# Fitting a minibinder to a charged patch on a DUF4367 domain

A surface that mixes greasy and charged side chains poses an awkward problem: a binder must cover the first kind without stranding the second away from water. This site, on a DUF4367 domain-containing protein from Domibacillus, set tryptophan, leucine and isoleucine among lysines and glutamates.

Target sequence: MKEGFLAFGFFIILGLLSGCNQQTIEEIDTAQFKQFMEDEESGFVALTYYTDQEAENMARVTKVLKDNKQFTKHFSYVKQNTENDRHFLYNNSIEQNTETLAYYKKGILWEEFNFPREWDSEEMMKLHKFVKKIKMQES

Starting binder, 91 residues: SEREIARALRAKADELREALEELGFDEDDPFSKALRRLYRQVDKVFDLAQAVAAAGPGEKPEAREEFQRAAEQLRKNLDILERLIREARRR

The two are predicted to dock like this:
Amino acid sequence: MKEGFLAFGFFIILGLLSGCNQQTIEEIDTAQFKQFMEDEESGFVALTYYTDQEAENMARVTKVLKDNKQFTKHFSYVKQNTENDRHFLYNNSIEQNTETLAYYKKGILWEEFNFPREWDSEEMMKLHKFVKKIKMQES
Amino acid sequence: SEREIARALRAKADELREALEELGFDEDDPFSKALRRLYRQVDKVFDLAQAVAAAGPGEKPEAREEFQRAAEQLRKNLDILERLIREARRR
């Protein structure tokens, strides 16, 4: 009685603590990306390609998303295309361009923002406007 | 046949194109962009139908499975876009 009751309560508490962890970025692989589209999910996906720009691009994207209480999935082209398939996105039915933050609406690619080569205040303002436009469309 | 299925899916995309033209969306509208992406999926489905036709007997079952997955995904995406278009008409 004691052991069974305590074990059940402990499991419930751990589940609740895990559910409270809020992430701005969720890293996804190819199978998860396909499942996201098949499940007709809506949300942002950042698709990165250049490894030397990835950290800055994701830092800039997450700052704007966090300021707008939004979340994104992150798909790293280089980490997922281990066989160097030149048709990797096509062969996996991924329509999103590399180096973009995109919004999906019920599993369909809806809008895309291209990462700039260099971030400045103008480019950050464009990203803010993009995210706010999506928020207003979805309200 | 695979080619017949591909033609039916293209006909559905053409219906959605006509619906979007009635709504007056320009080429930069999200609806128009989404439809253009679905036409690329139509092209892929036709390519896979050709691959089935060209496959040798040992390769045909795998080619058919690939075709079926792509065709089913395109059908679902066309259905989704159709629902979104209907919702837009009600506004």
């Amino acid at each position: 009685m004691k052991e069974g009751f305590l074990a059940f309560g402990f499991f419930i508490i751990l589940g609740l603590l895990s559910g409270c962890n809020q992430q701005t970025i969720e890293e996804i692989d190819t199978a998860q990306f396909k499942q996201f589209m098949e499940d007709e999910e809506s949300g942002f996906v950042a698709l990165t390609y250049y490894t030397d720009q990835e950290a800055e691009n994701m830092a800039r994207v997450t700052k704007v998303l966090k300021d707008n209480k939004q979340f994104t999935k992150h798909f790293s082209y280089v980490k997922q295309n281990t066989e160097n398939d030149r048709h990797f996105l096509y062969n996996n039915s991924i329509e999103q361009n590399t180096e973009t933050l995109a919004y999906y609406k019920k599993g369909i690619l809806w809008e895309e923002f291209n990462f700039p080569r260099e971030w400045d205040s103008e480019e950050m303002m464009k990203l803010h406007k993009f995210v706010k436009k999506i928020k207003m469309q979805e309200s | 046949s695979e080619r017949e299925i591909a033609r039916a899916l293209r006909a559905k995309a053409d219906e959605l194109r006509e619906a979007l033209e009635e709504l007056g969306f320009d080429e930069d509208d999200p609806f128009s962009k989404a439809l253009r992406r679905l036409y690329r999926q139509v092209d892929k489905v036709f390519d896979l139908a050709q691959a089935v036709a060209a496959a040798g007997p040992g390769e045909k079952p795998e080619a058919r499975e690939e075709f079926q997955r792509a065709a089913e995904q395109l059908r679902k995406n066309l259905d989704i876009l159709e629902r979104l278009i209907r919702e837009a008409r009600r506004r």

The binder's helix 2 lay against target residues Leu109 and Trp110 and reached Tyr90, while helix 3 met Glu40, Lys106 and Ile108. Every structure and binding effect here was computed, not measured. Each mutant was compared with the template, the best design up to that point.

## Mutant 1: Leu81→Ala and Arg83→Ile

In helix 3, Leu81 grazed the target's Ile108 and Trp110, and Arg83 formed a salt bridge with target Glu40. Predicted binding was sharply reduced, and the pair was dropped. No reliable pose emerged. Losing the bridge or loosening the binder's own packing could have been responsible.

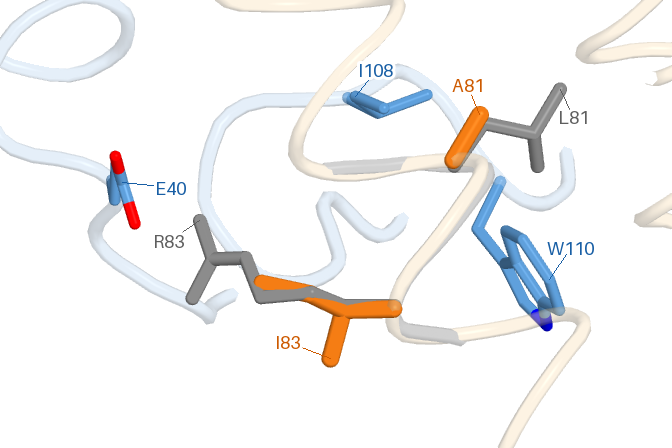
Leu81→Ala and Arg83→Ile overlaid on the template's pose near target Glu40, Ile108 and Trp110, with old side chains gray, new ones orange and target residues blue. The close-ups each come from a single predicted structure, whose polar contacts are dashed; the text goes by what most predictions agree on, which may be fewer bonds.

## Mutant 2: Lys76→Arg

Lys76, also in helix 3, had no lasting contact with the target. The edit brought a predicted gain and entered the template. Arg76 formed a salt bridge with target Glu38, and binder Gln73 gained a hydrogen bond to target Ser93. Arginine's longer reach and broad charged tip probably suited the glutamate better.

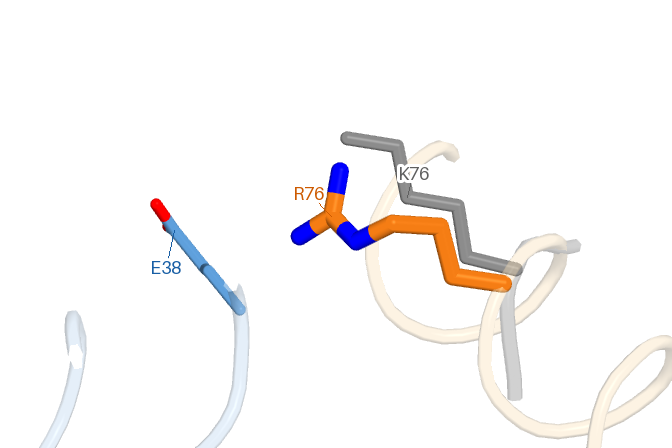
Lys76→Arg beside target Glu38.

## Mutant 3: Ile80→Val

Ile80 rested against the target's Glu40 and Ile108. With valine there, predicted binding improved, and the edit was kept. Val80 retained those neighbors and added target Lys106, while binder Arg76 now packed against Glu38. The smaller side chain may have let helix 3 settle closer.

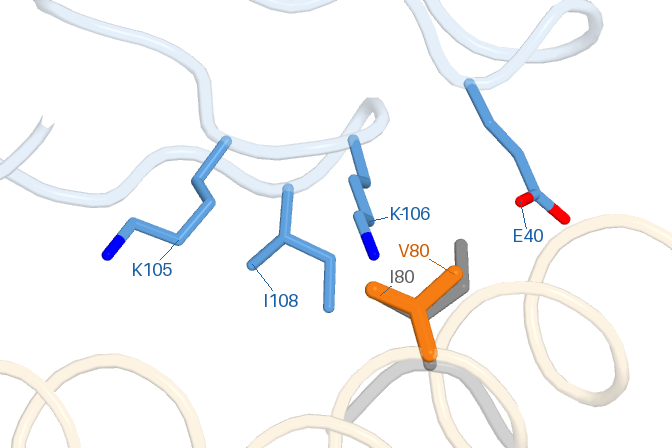
Ile80→Val among target Glu40, Lys105, Lys106 and Ile108.

## Mutant 4: Leu9→His and Arg69→Glu

Neither Leu9 in helix 1 nor Arg69 in helix 3 consistently touched the target. This mutant scored above the template and replaced it. His9 remained out of contact, Glu69 paired with target Lys34, and binder Gln73 gained a hydrogen bond to the backbone of target Ser93. Removing a positive charge near Lys34 may have helped, though neither edit was tested alone.

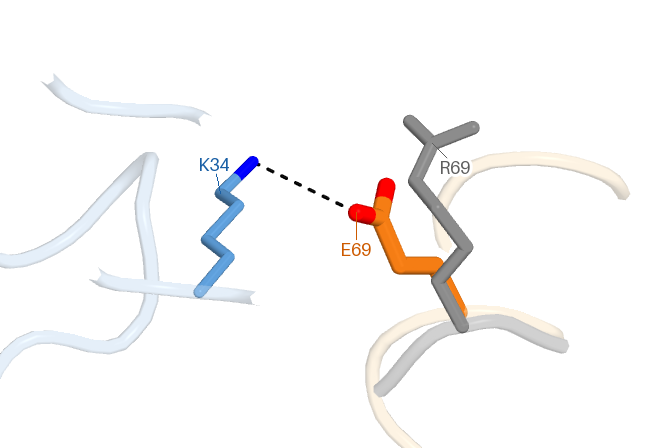
Arg69→Glu beside target Lys34.

## Mutant 5: Phe31→His

Phe31, in helix 2, lay against the target's Trp110. Predicted binding was essentially unchanged, so phenylalanine stayed. Histidine still leaned on Trp110, and binder Lys33 picked up a salt bridge with target Glu111. A smaller, more polar ring apparently sufficed.

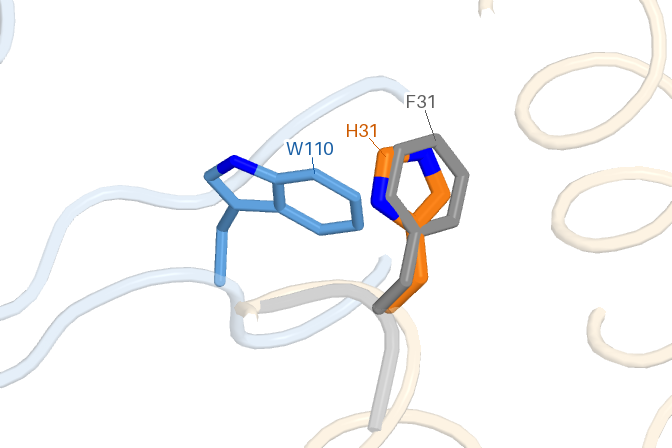
Phe31→His against target Trp110.

## Mutant 6: Ala8→Glu

Ala8 sat in helix 1, with no regular target partner. The mutant scored level with the template and was set aside. Glutamate found no partner either, presumably being too far from the interface to matter.

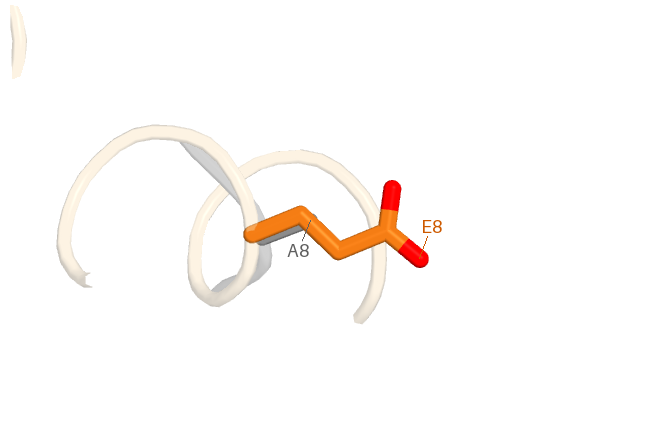
Ala8→Glu, with no target residue near enough to draw.

## Mutant 7: Lys44→Arg and Glu87→Asp

Lys44, in helix 2, packed against target Tyr90 and hydrogen-bonded to its backbone and to Ser93. Glu87, in helix 3, paired with target Lys106. There was no clear predicted gain or loss, and the template stood.

Arg44 preserved lysine's contacts and extended to target Asn91, and binder Asp47 gained a hydrogen bond to Tyr90. The shorter Asp87 lost its salt bridge. The effects may have cancelled, or each may have been small.

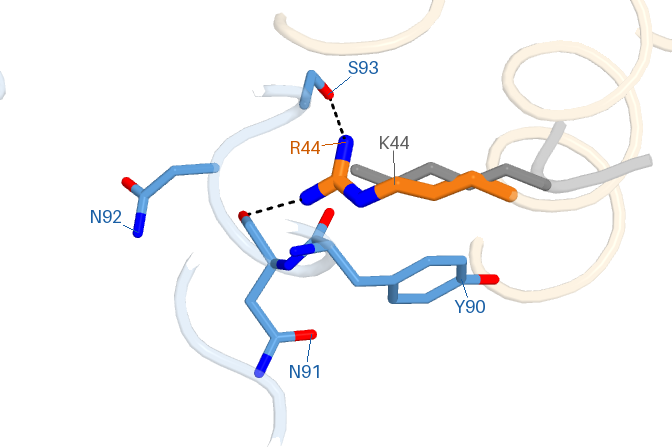
Lys44→Arg near target Tyr90, Asn91, Asn92 and Ser93.

## Mutant 8: Phe31→His and Leu84→Phe

Phe31 touched target Trp110, while Leu84, in helix 3, nestled against Lys105, Lys106 and that same tryptophan. The mutant was expected to be a much weaker binder and was discarded. It could not be placed on the target with confidence. Since His31 alone had been tolerated, suspicion fell on the bulkier Phe84.

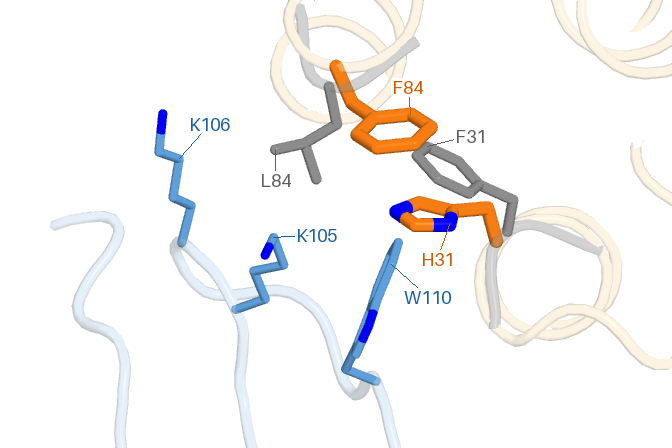
Leu84→Phe and Phe31→His overlaid on the template's pose near target Lys105, Lys106 and Trp110.

## Mutant 9: Gln73→Arg

Gln73, in helix 3, hydrogen-bonded to target Ser93, including its backbone. Predicted binding barely moved, and glutamine was retained. Arginine packed against Ser93 and still hydrogen-bonded to it, but the backbone bond vanished, as did binder Glu69's bridge to target Lys34. Another hydrogen-bond donor seemed an adequate substitute.

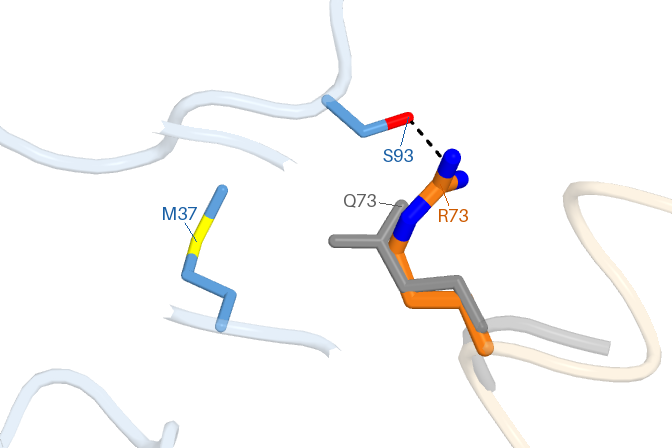
Gln73→Arg near target Met37 and Ser93.

## Mutant 10: Pro30→Lys and Gln73→Glu

Pro30, in helix 2, sat against target Trp110 and Glu111, and Gln73 held Ser93. The result was a large predicted loss, so neither edit was kept. The model found no convincing pose. Lysine may have spoiled proline's compact fit, or glutamate, unable to donate hydrogen bonds, may have been unwelcome near Ser93 and the target's acidic Glu38.

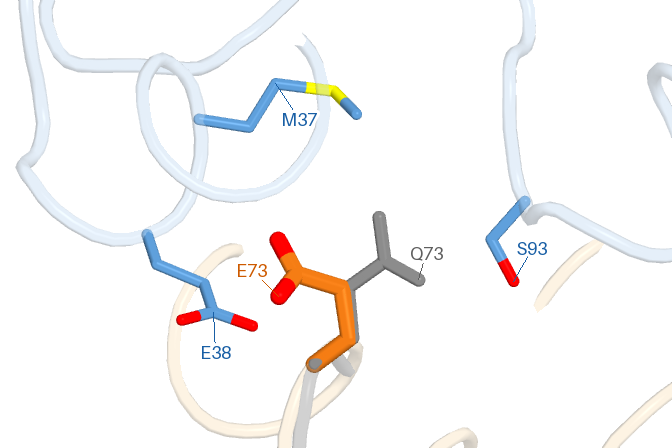
Gln73→Glu overlaid on the template's pose near target Met37, Glu38 and Ser93.

## Mutant 11: Leu84→Phe

This time Leu84, the neighbor of target Lys105, Lys106 and Trp110, was changed alone. The mutant scored far below the template and was rejected. Again no dependable pose appeared, so this edit was sufficient to account for mutant 8. The rigid ring was probably too large for the space leucine filled.

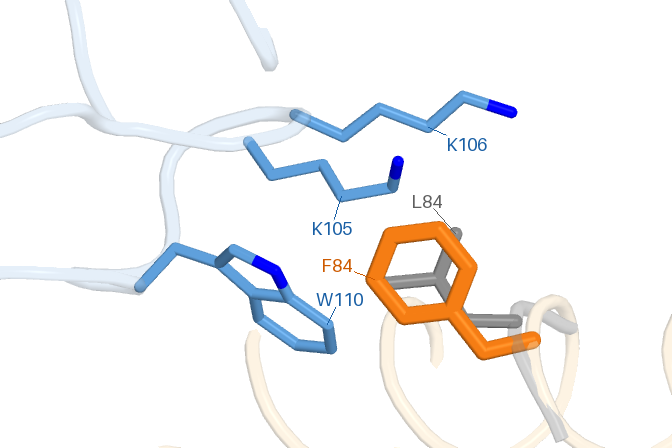
Leu84→Phe overlaid on the template's pose near target Lys105, Lys106 and Trp110.

## Mutant 12: Glu69→Gln

Glu69 formed a salt bridge with target Lys34. Neutralizing it left predicted binding about the same, and the template kept glutamate. Gln69 made no persistent contact, so the bridge seemed to contribute little. Mutant 4's predicted gain may have owed more to removing arginine, or to His9.

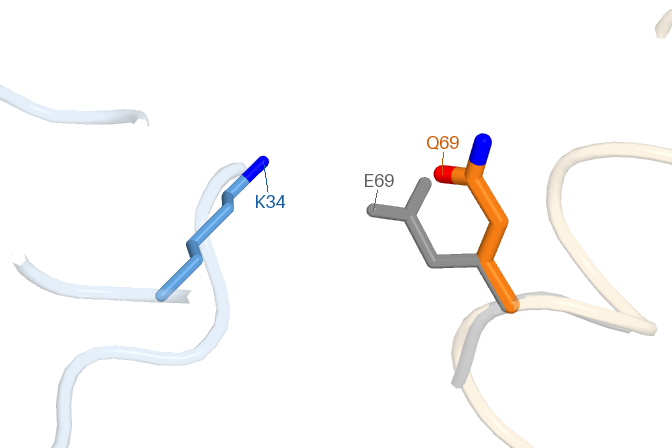
Glu69→Gln beside target Lys34.

## Mutant 13: Lys33→Gln and Lys44→Tyr

In helix 2, Lys33 only brushed target Glu111, whereas Lys44 engaged Tyr90 and Ser93. Predicted binding fell steeply, and the pair was abandoned.

Gln33 made no stable contact. Tyr44 packed against target Tyr90 and Asn91 and bonded to the Asn91 backbone, but lysine's hydrogen bonds were gone. Although binder Asp47 gained a bond to Tyr90, helix 3 suffered: Gln73 released target Ser93, Leu84 left Lys106, and Glu69 approached the like-charged Glu38. The ring may have shifted the binder, though Gln33's part could not be separated.

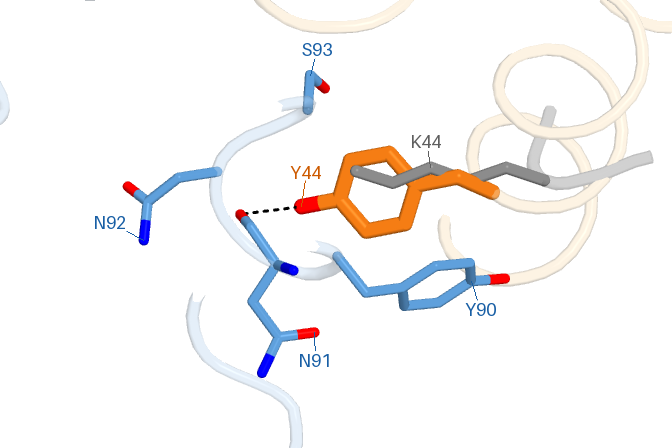
Lys44→Tyr near target Tyr90, Asn91, Asn92 and Ser93.

## Mutant 14: Arg37→Lys

Arg37, in helix 2, lay against target Glu95 and Leu109 and hydrogen-bonded to the Leu109 backbone. A much weaker binder was predicted, so arginine stayed. Lysine still touched Leu109 and found a salt bridge with target Glu112, but lost the backbone bond. Binder Gln73 also lost its bond to the Ser93 backbone. Arginine's hydrogen-bonding geometry apparently mattered more than charge alone.

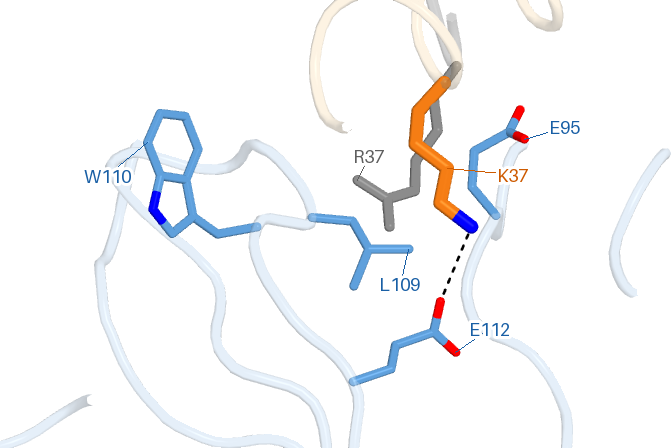
Arg37→Lys among target Glu95, Leu109, Trp110 and Glu112.

## Mutant 15: Glu66→Ala and Glu72→Lys

Neither of these helix 3 glutamates had a steady partner on the target. Predicted binding improved, and both edits joined the template. The new residues made no lasting contacts either, and binder Arg37 stopped packing against target Glu95, so contacts did not explain the result. A less negative binder may have suited the target's nearby glutamates.

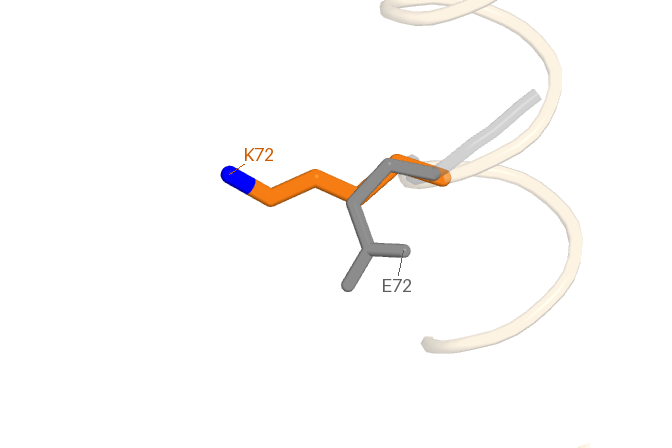
Glu72→Lys, with no target residue near enough to draw.

## Mutant 16: Arg40→Asn

The binder's Arg40, in helix 2, formed a salt bridge with target Glu95. The mutant scored about even with the template and was not adopted. Asparagine scarcely reached Glu95, suggesting that this bridge was dispensable.

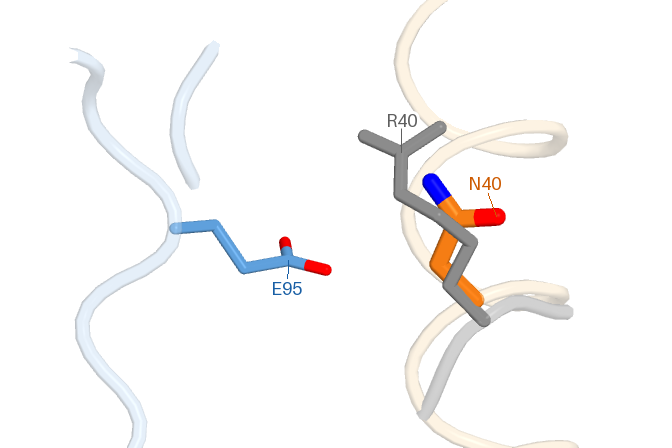
Arg40→Asn beside target Glu95.

## What this target wants

The best design was mutant 15, carrying Leu9→His, Glu66→Ala, Arg69→Glu, Glu72→Lys, Lys76→Arg and Ile80→Val. It had a confidently modelled interface and was expected to bind far more strongly than the starting design.

Final sequence: SEREIARAHRAKADELREALEELGFDEDDPFSKALRRLYRQVDKVFDLAQAVAAAGPGEKPEAREAFQEAAKQLRRNLDVLERLIREARRR

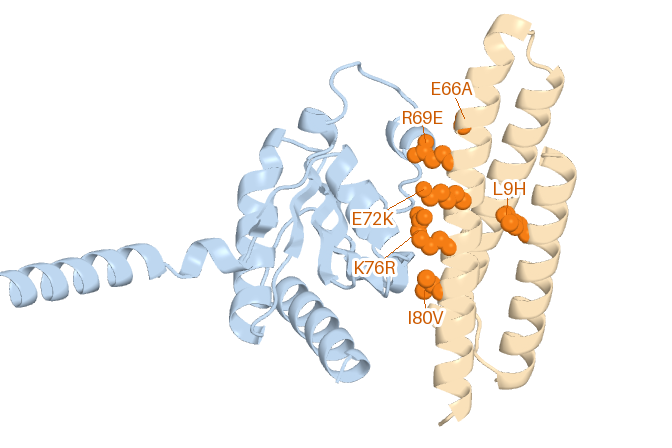
The final complex, with the target pale blue, the binder pale orange and side chains that differ from the start shown as orange spheres.

The predictions favored modestly sized nonpolar side chains on helix 3: valine at binder position 80 against target Ile108, and leucine at 84 beside Trp110. On helix 2, Pro30, Ala34 and a ring at 31 also covered that tryptophan.

Around this patch, they favored arginine at binder position 37 for the target's Leu109 backbone and at 76 for Glu38. Hydrogen-bond donors suited the Tyr90 and Ser93 region: lysine or perhaps arginine at 44, and glutamine or arginine at 73. The salt bridges from binder positions 40 and 69 appeared optional.

The clearest edits to avoid were Leu84→Phe and Arg37→Lys. Large predicted losses also followed Leu81→Ala with Arg83→Ile, Pro30→Lys with Gln73→Glu, and Lys33→Gln with Lys44→Tyr, although blame within each pair remained unresolved.